# Designing a nanobody against ribosomal protein uS11c

A lone tryptophan sits on a strand of small ribosomal subunit protein uS11c from *Nephroselmis olivacea*, in a site that combines hydrophobic side chains with a stretch rich in arginine and lysine. All structures and binding effects described here are inferred by computation, not observed.

Target sequence: MARQSKRLAPRRLKRKVSKGVVHIQASFNNTIVTITDSSGGVLAWSSAGACGFRGAKKGTPFAAQTAAETAIRQCIDQGMRQADIIVQGPGNGRETAIRALQLAGVGVSLIRDITSVPHNGCRPPKQRRI

Starting nanobody: DVQLVESGGGLVQPGGSLRLSCVASGFTLSSYNVGWVRQAPGKGLEWVSDIIGGGITYYADSVKGRFAISRDNAKNTLYLQMNRLKPEDTAVYYCARHSGTRENGEMWVDSIAGQGTQVTVSS

Predicted complex (target, then binder):
Amino acid sequence: MARQSKRLAPRRLKRKVSKGVVHIQASFNNTIVTITDSSGGVLAWSSAGACGFRGAKKGTPFAAQTAAETAIRQCIDQGMRQADIIVQGPGNGRETAIRALQLAGVGVSLIRDITSVPHNGCRPPKQRRI
Amino acid sequence: DVQLVESGGGLVQPGGSLRLSCVASGFTLSSYNVGWVRQAPGKGLEWVSDIIGGGITYYADSVKGRFAISRDNAKNTLYLQMNRLKPEDTAVYYCARHSGTRENGEMWVDSIAGQGTQVTVSS
């Protein structure tokens, strides 16, 4: 006998992704790579910490390369072939992360550096959209 | 076995605040990309905000600076603090778990969402 009680069945929502946006946030002690669709939904992410790097090593170019490769691999496996790149922050791994994305075979349409003065880089409750 | 239950909606005047809650069961919130989408009367779904497993948050431009997403991992509960509400924020708000999939060589996002909670902003 099936259990009585699941009255609120989950709704399934589905949308097509035509082009990705790769956000690279490179701080002195971490690199975070997040991939979204053009409307802002997150498709994949990784970071130096999620890849097993610790302490100051999370800010290195190698950790940034690893984070970028990890995140983009997930999206390439799902069919993404084109992306814009948005880069933010002064960290040492930002160029290496960009290169890793290009070498992974993703067609890069745009690269924009939004490393900002305080007004543009103000982070009220944690924002990350194009 | 995956369930998301939204609550906290209601009627509020323009400029007011509401806090939405979403209790998840059958999965761990911090292991997934989760967030909020909304559907205004007669409109399609609009993405509002996500929080990813590392705690990084994302917002649609239309709500940036007014809404704040958060989660309580101990309670497996997702929140949306909505401030300075406007009539155009009127919608059914859904809590959603997102995953990417591939169909016929194209990328899609499949989301599992709850029943939604109504937010009405009207004087």

Numbering is sequential along each chain and follows no antibody scheme. In the starting model, binder N33, D50, I52 and Y58 surround target V42, with I52 also reaching the tryptophan, W45. Binder residues 107, 109, 111 and 113 pair their backbone with target V17, R15, L13 and R11. Every substitution is in the binder, and each mutant is compared with the parent sequence, the best design up to that point.

## 1. S111R

What does arginine do in the segment that pairs with the target's backbone?

Prediction: S111R is expected to diminish binding. S111 makes a backbone hydrogen bond with target L13, whereas the mutant cannot be placed reliably. Added positive charge may be unwelcome beside this basic stretch.

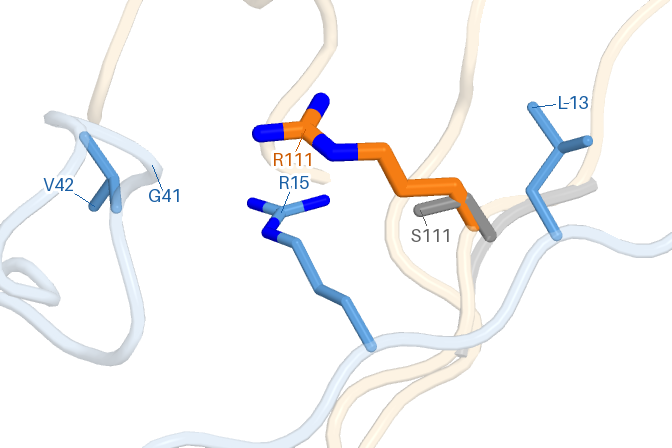
S111R is overlaid on the parent's pose, with the old side chain gray, the new one orange, and target L13, R15, G41 and V42 blue. Throughout, dashed lines are the polar contacts of just the one model drawn; the text goes by what most predictions agree on, which may be fewer bonds.

## 2. G54E

What follows when a glycine in the second binding loop becomes glutamate?

Prediction: G54E comes out ahead and joins the parent sequence. Glycine only grazes target W45, while glutamate hydrogen-bonds to target N30 and S47. Binder I52 and Y58 gain contacts too, including a Y58 hydrogen bond to target Q25. The new side chain probably helps by reaching polar partners that glycine cannot.

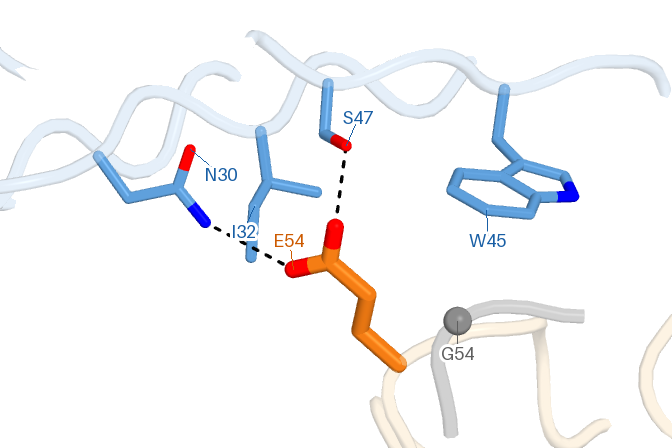
G54E is shown with target N30, I32, W45 and S47.

## 3. N33L

How does leucine compare with asparagine in the first binding loop?

Prediction: N33L leaves modelled binding about the same and is not kept. Both residues rest against target V42, suggesting that either medium-sized side chain can supply this contact.

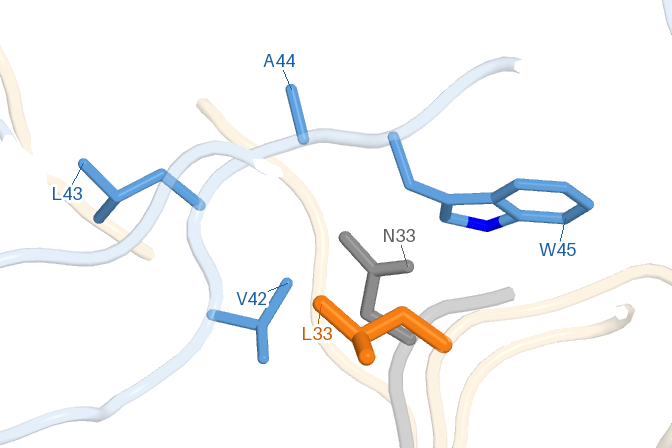
N33L is shown with target V42, L43, A44 and W45.

## 4. V109L

Does an extra carbon matter at binder position 109?

Prediction: V109L finishes about level with the parent sequence, so valine stays. The backbone bond and packing with target R15 persist, as does contact with target L43. Leucine trades target V17 for G41, and binder M107 loses target G79, apparently for no net benefit.

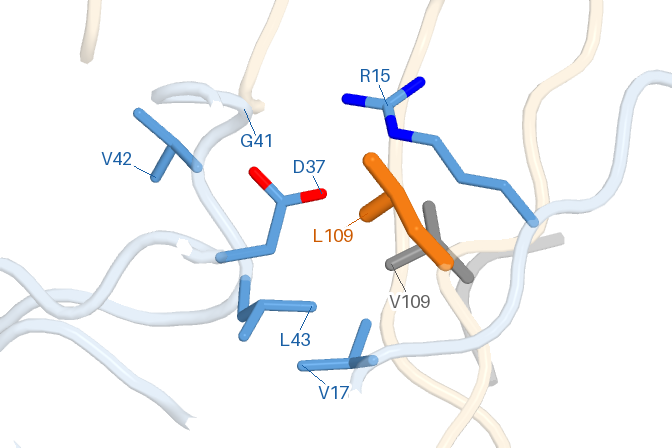
V109L appears among target R15, V17, G41 and L43.

## 5. I52L + Y58N + G105S

How do these three substitutions fare together?

Prediction: I52L + Y58N + G105S falls far behind. In the parent sequence, I52 contacts target T34, V42 and W45, Y58 hydrogen-bonds to target Q25 and T34, and G105 skims target G79. The mutant has no dependable pose. Losing the tyrosine's reach could matter, but this mutant cannot separate the three effects.

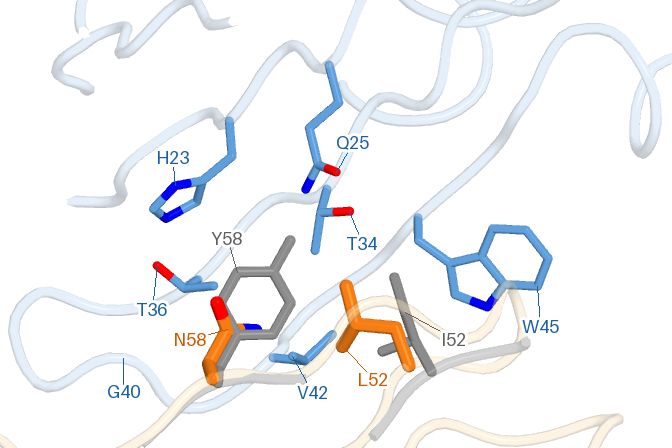
Y58N and I52L are overlaid on the parent's pose near target Q25, T34, V42 and W45.

## 6. T101D

What is the effect of aspartate at position 101 in the third binding loop?

Prediction: T101D diminishes computed binding. Threonine makes only glancing contact with target Q78, and the mutant's placement is uncertain, so the contacts do not explain the loss.

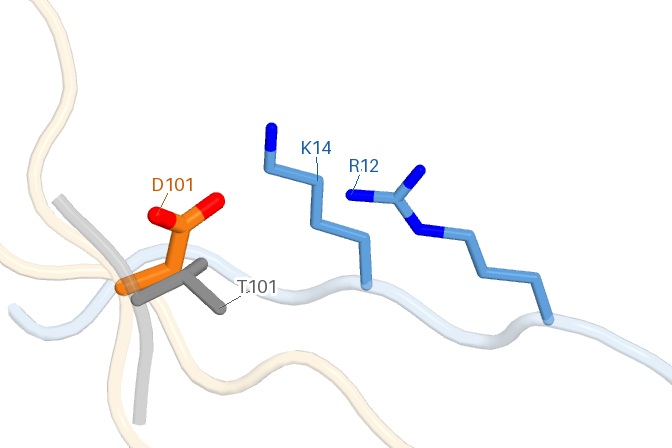
T101D is shown with target R12 and K14.

## 7. I56R

What happens when binder I56 becomes arginine?

Prediction: I56R comes out behind. Isoleucine lies against target I32, but with arginine no convincing arrangement emerges. A long, positively charged side chain may fit poorly beside that hydrophobic neighbour.

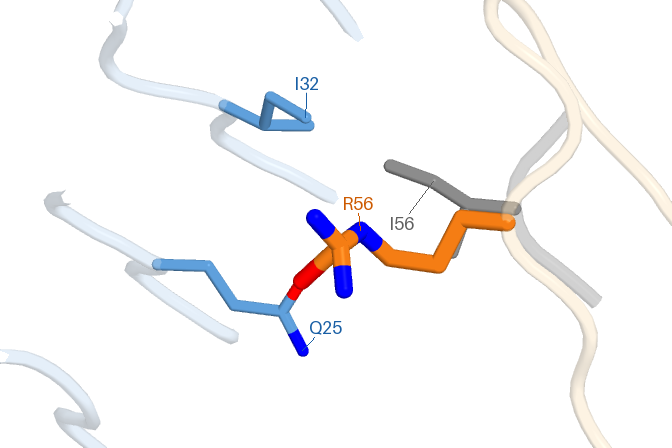
I56R is shown beside target Q25 and I32.

## 8. N33W

How does an aromatic ring fare at binder position 33?

Prediction: N33W is expected to diminish binding. Asparagine touches target V42, while the mutant lacks a reliable pose. Since leucine is tolerated here, bulk is a likelier cause than lost polarity.

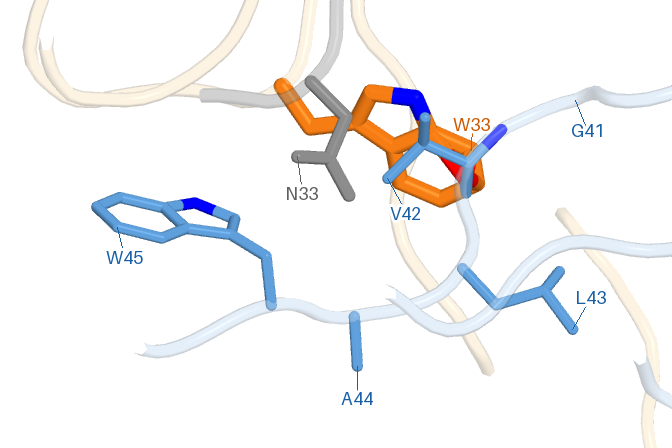
N33W appears with the target stretch from G41 to W45.

## 9. H98D

What does aspartate do at the base of the third binding loop?

Prediction: H98D sharply diminishes modelled binding. Histidine only brushes target R15 and V42, and the mutant cannot be positioned with confidence. Such light contacts do not explain so large a loss, though histidine might support the loop's shape.

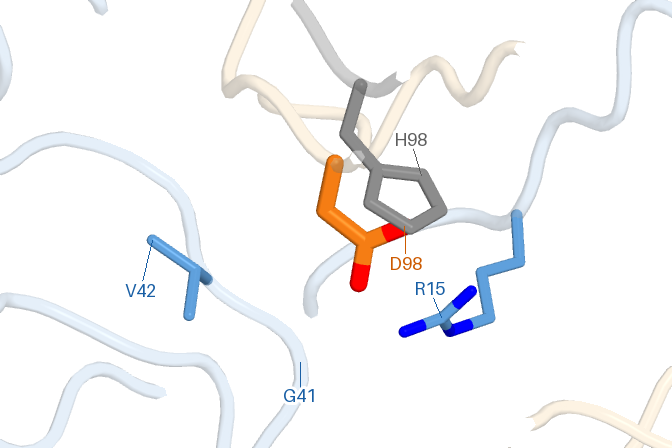
H98D is shown with target R15, G41 and V42.

## 10. I56N + G100L + T101V

What comes of pairing a more polar second loop with a more hydrophobic third?

Prediction: I56N + G100L + T101V comes out far ahead, and all three enter the parent sequence. N56 exchanges packing against target I32 for a hydrogen bond to target Q25. Where G100 offers a backbone hydrogen bond to target Q78, L100 nestles against target L43, C75 and Q78. V101, like threonine, hardly meets Q78.

Elsewhere, the backbone of binder R102 gains a bond to target Q78, while binder M107 gives up target L43, among other shifts. Leucine covering a hydrophobic patch is a plausible contributor, but no substitution is tested alone.

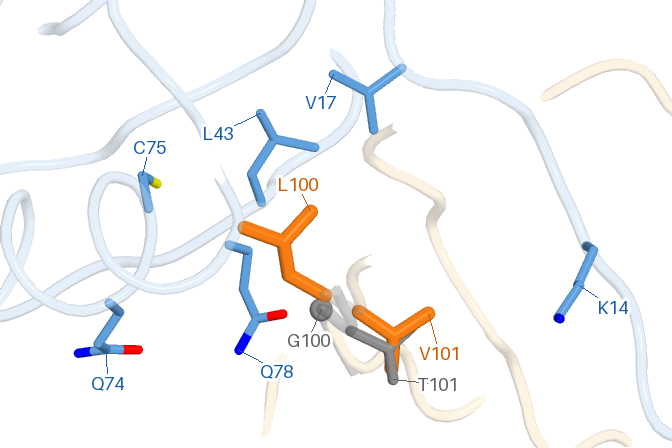
G100L and T101V are shown with target V17, L43, C75 and Q78.

## 11. M107Q

How does glutamine compare with the similarly long methionine at binder position 107?

Prediction: M107Q greatly diminishes computed binding. Glutamine keeps the backbone bond to target V17 and the packing with target V17, Q78, G79 and M80, even adding a hydrogen bond to the backbone of target C75. The contacts alone do not explain this result. Burying a polar amide may cost more than the new bond repays.

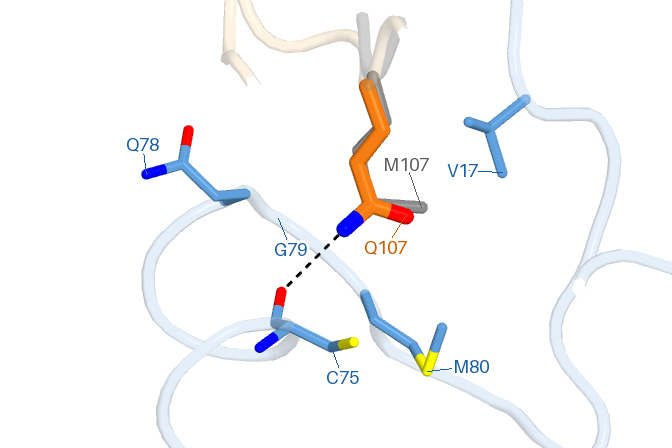
M107Q appears among target V17, C75, Q78, G79 and M80.

## 12. I52L

Does the position of the side-chain branch matter at binder residue 52?

Prediction: I52L comes out behind. Both isomers touch target V42 and W45, so the partners are unchanged. Isoleucine's shape may simply fit them more closely.

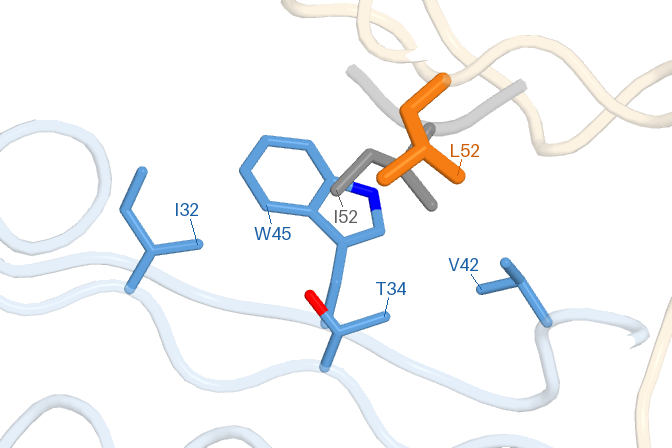
I52L is shown with target I32, T34, V42 and W45.

## 13. S30F

What does phenylalanine do at the edge of the interface?

Prediction: S30F is expected to boost binding and is carried forward. Serine grazes target W45, phenylalanine has no consistent target partner, and binder D110 loses its packing with target K14. These contacts do not account for the gain, which may be indirect.

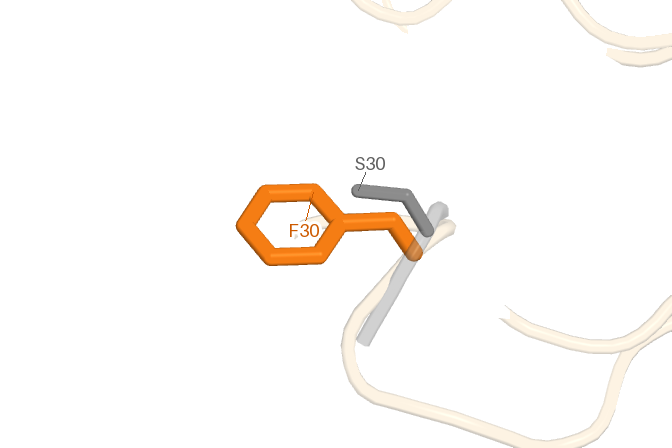
S30F is shown with no target residue near enough to draw.

## 14. I52L with F30 present

How does leucine at 52 fare in the updated parent sequence?

Prediction: I52L now lands far behind. Leucine retains target V42 and W45 and adds target T34. Touching more residues evidently need not mean fitting them better.

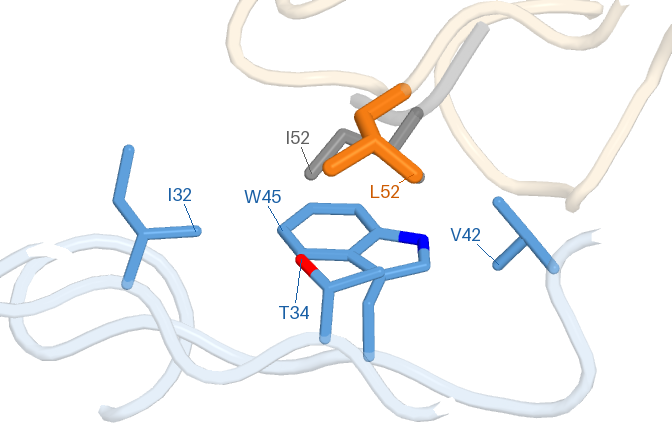
I52L appears beside target I32, T34, V42 and W45.

## 15. I52V

What about valine, which branches like isoleucine but is one carbon smaller?

Prediction: I52V diminishes modelled binding. Valine still meets target V42 and W45, but its neighbours shift. Binder Y58 loses its hydrogen bond to target Q25, and binder E54 loses packing with target S47 while gaining a bond to target N30. Together with the leucine mutants, this suggests that both size and branching matter.

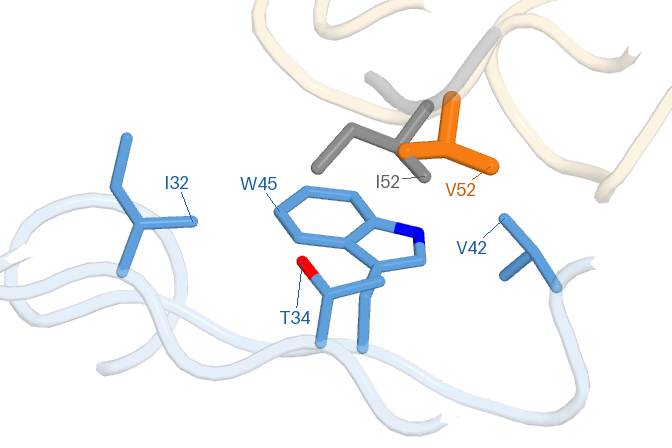
I52V is shown with target I32, T34, V42 and W45.

## 16. W108V

What happens when binder W108 shrinks to valine?

Prediction: W108V makes little difference to computed binding and is not adopted. Tryptophan lies along target K14, R15 and K16, whereas valine reaches only K14. Binder E103 and D110 gain packing with target K14, which may compensate, although binder E106 loses packing with target K16.

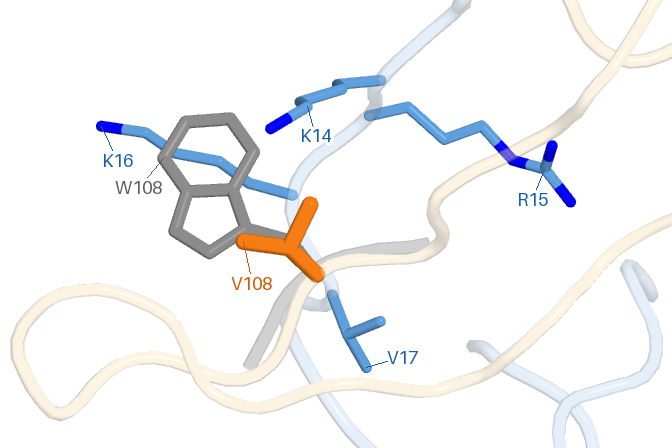
W108V is shown along target K14, R15, K16 and V17.

## 17. N33I + D50E + Y58S

What results from changing three binder residues around target V42?

Prediction: N33I + D50E + Y58S comes out far behind. I33 contacts target V42, L43 and W45 but lacks the hydrogen bonds that N33 now makes to W45 and the L43 backbone. E50 keeps aspartate's bond to the target V42 backbone while its packing moves to target G41. S58 loses tyrosine's bonds to target Q25 and T34. The missing hydrogen bonds are a likely cause, though no single substitution can be blamed.

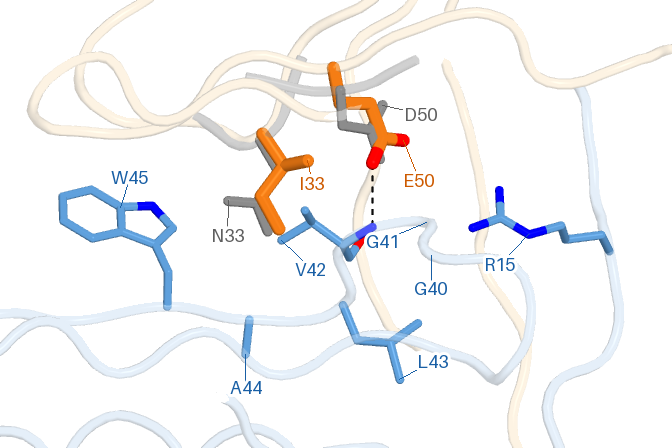
N33I and D50E are shown with target G41, V42, L43 and W45.

## What this target wants from a binder

The best design carries S30F + G54E + I56N + G100L + T101V. It comes out far ahead of the starting nanobody in the prediction, with a confidently modelled interface.

Final sequence: DVQLVESGGGLVQPGGSLRLSCVASGFTLFSYNVGWVRQAPGKGLEWVSDIIGEGNTYYADSVKGRFAISRDNAKNTLYLQMNRLKPEDTAVYYCARHSLVRENGEMWVDSIAGQGTQVTVSS

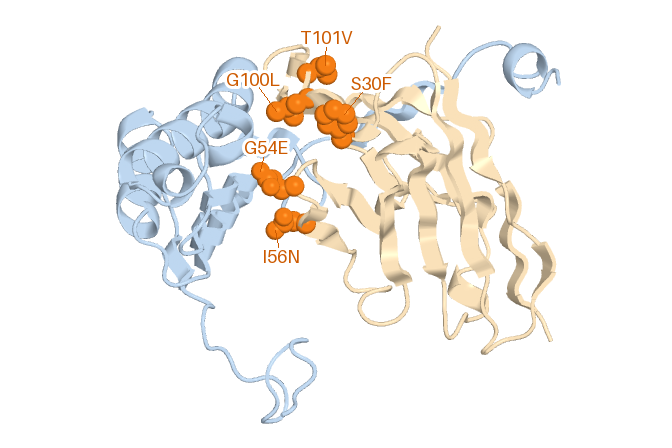
The final complex is shown with the target pale blue, the binder pale orange, and side chains that differ from the start as orange spheres.

Around target V42 and W45, the predictions favor isoleucine at binder position 52 over leucine or valine, surrounded by side chains that can hydrogen-bond. In the best design, binder N33 and D50 bond to the target's backbone, E54 to target S47, and N56 and Y58 to target Q25. Binder F30 is also favored, for reasons the contacts leave open.

Near target Q78, the predictions favor hydrophobic side chains: methionine at binder position 107 and probably leucine at 100, which is tested only together with N56 and V101. Binder residues 107, 109, 111 and 113 hold the target's basic strand through backbone bonds, while binder E103, E106 and D110 form salt bridges with target K14, K16 and R12. Binder positions 108 and 109 tolerate the hydrophobic alternatives tried.

The predictions argue against arginine at binder positions 56 and 111, aspartate at 98 and 101, tryptophan at 33 and glutamine at 107. Both combinations that shorten binder Y58 also fall far behind, so keeping that tyrosine is the cautious choice.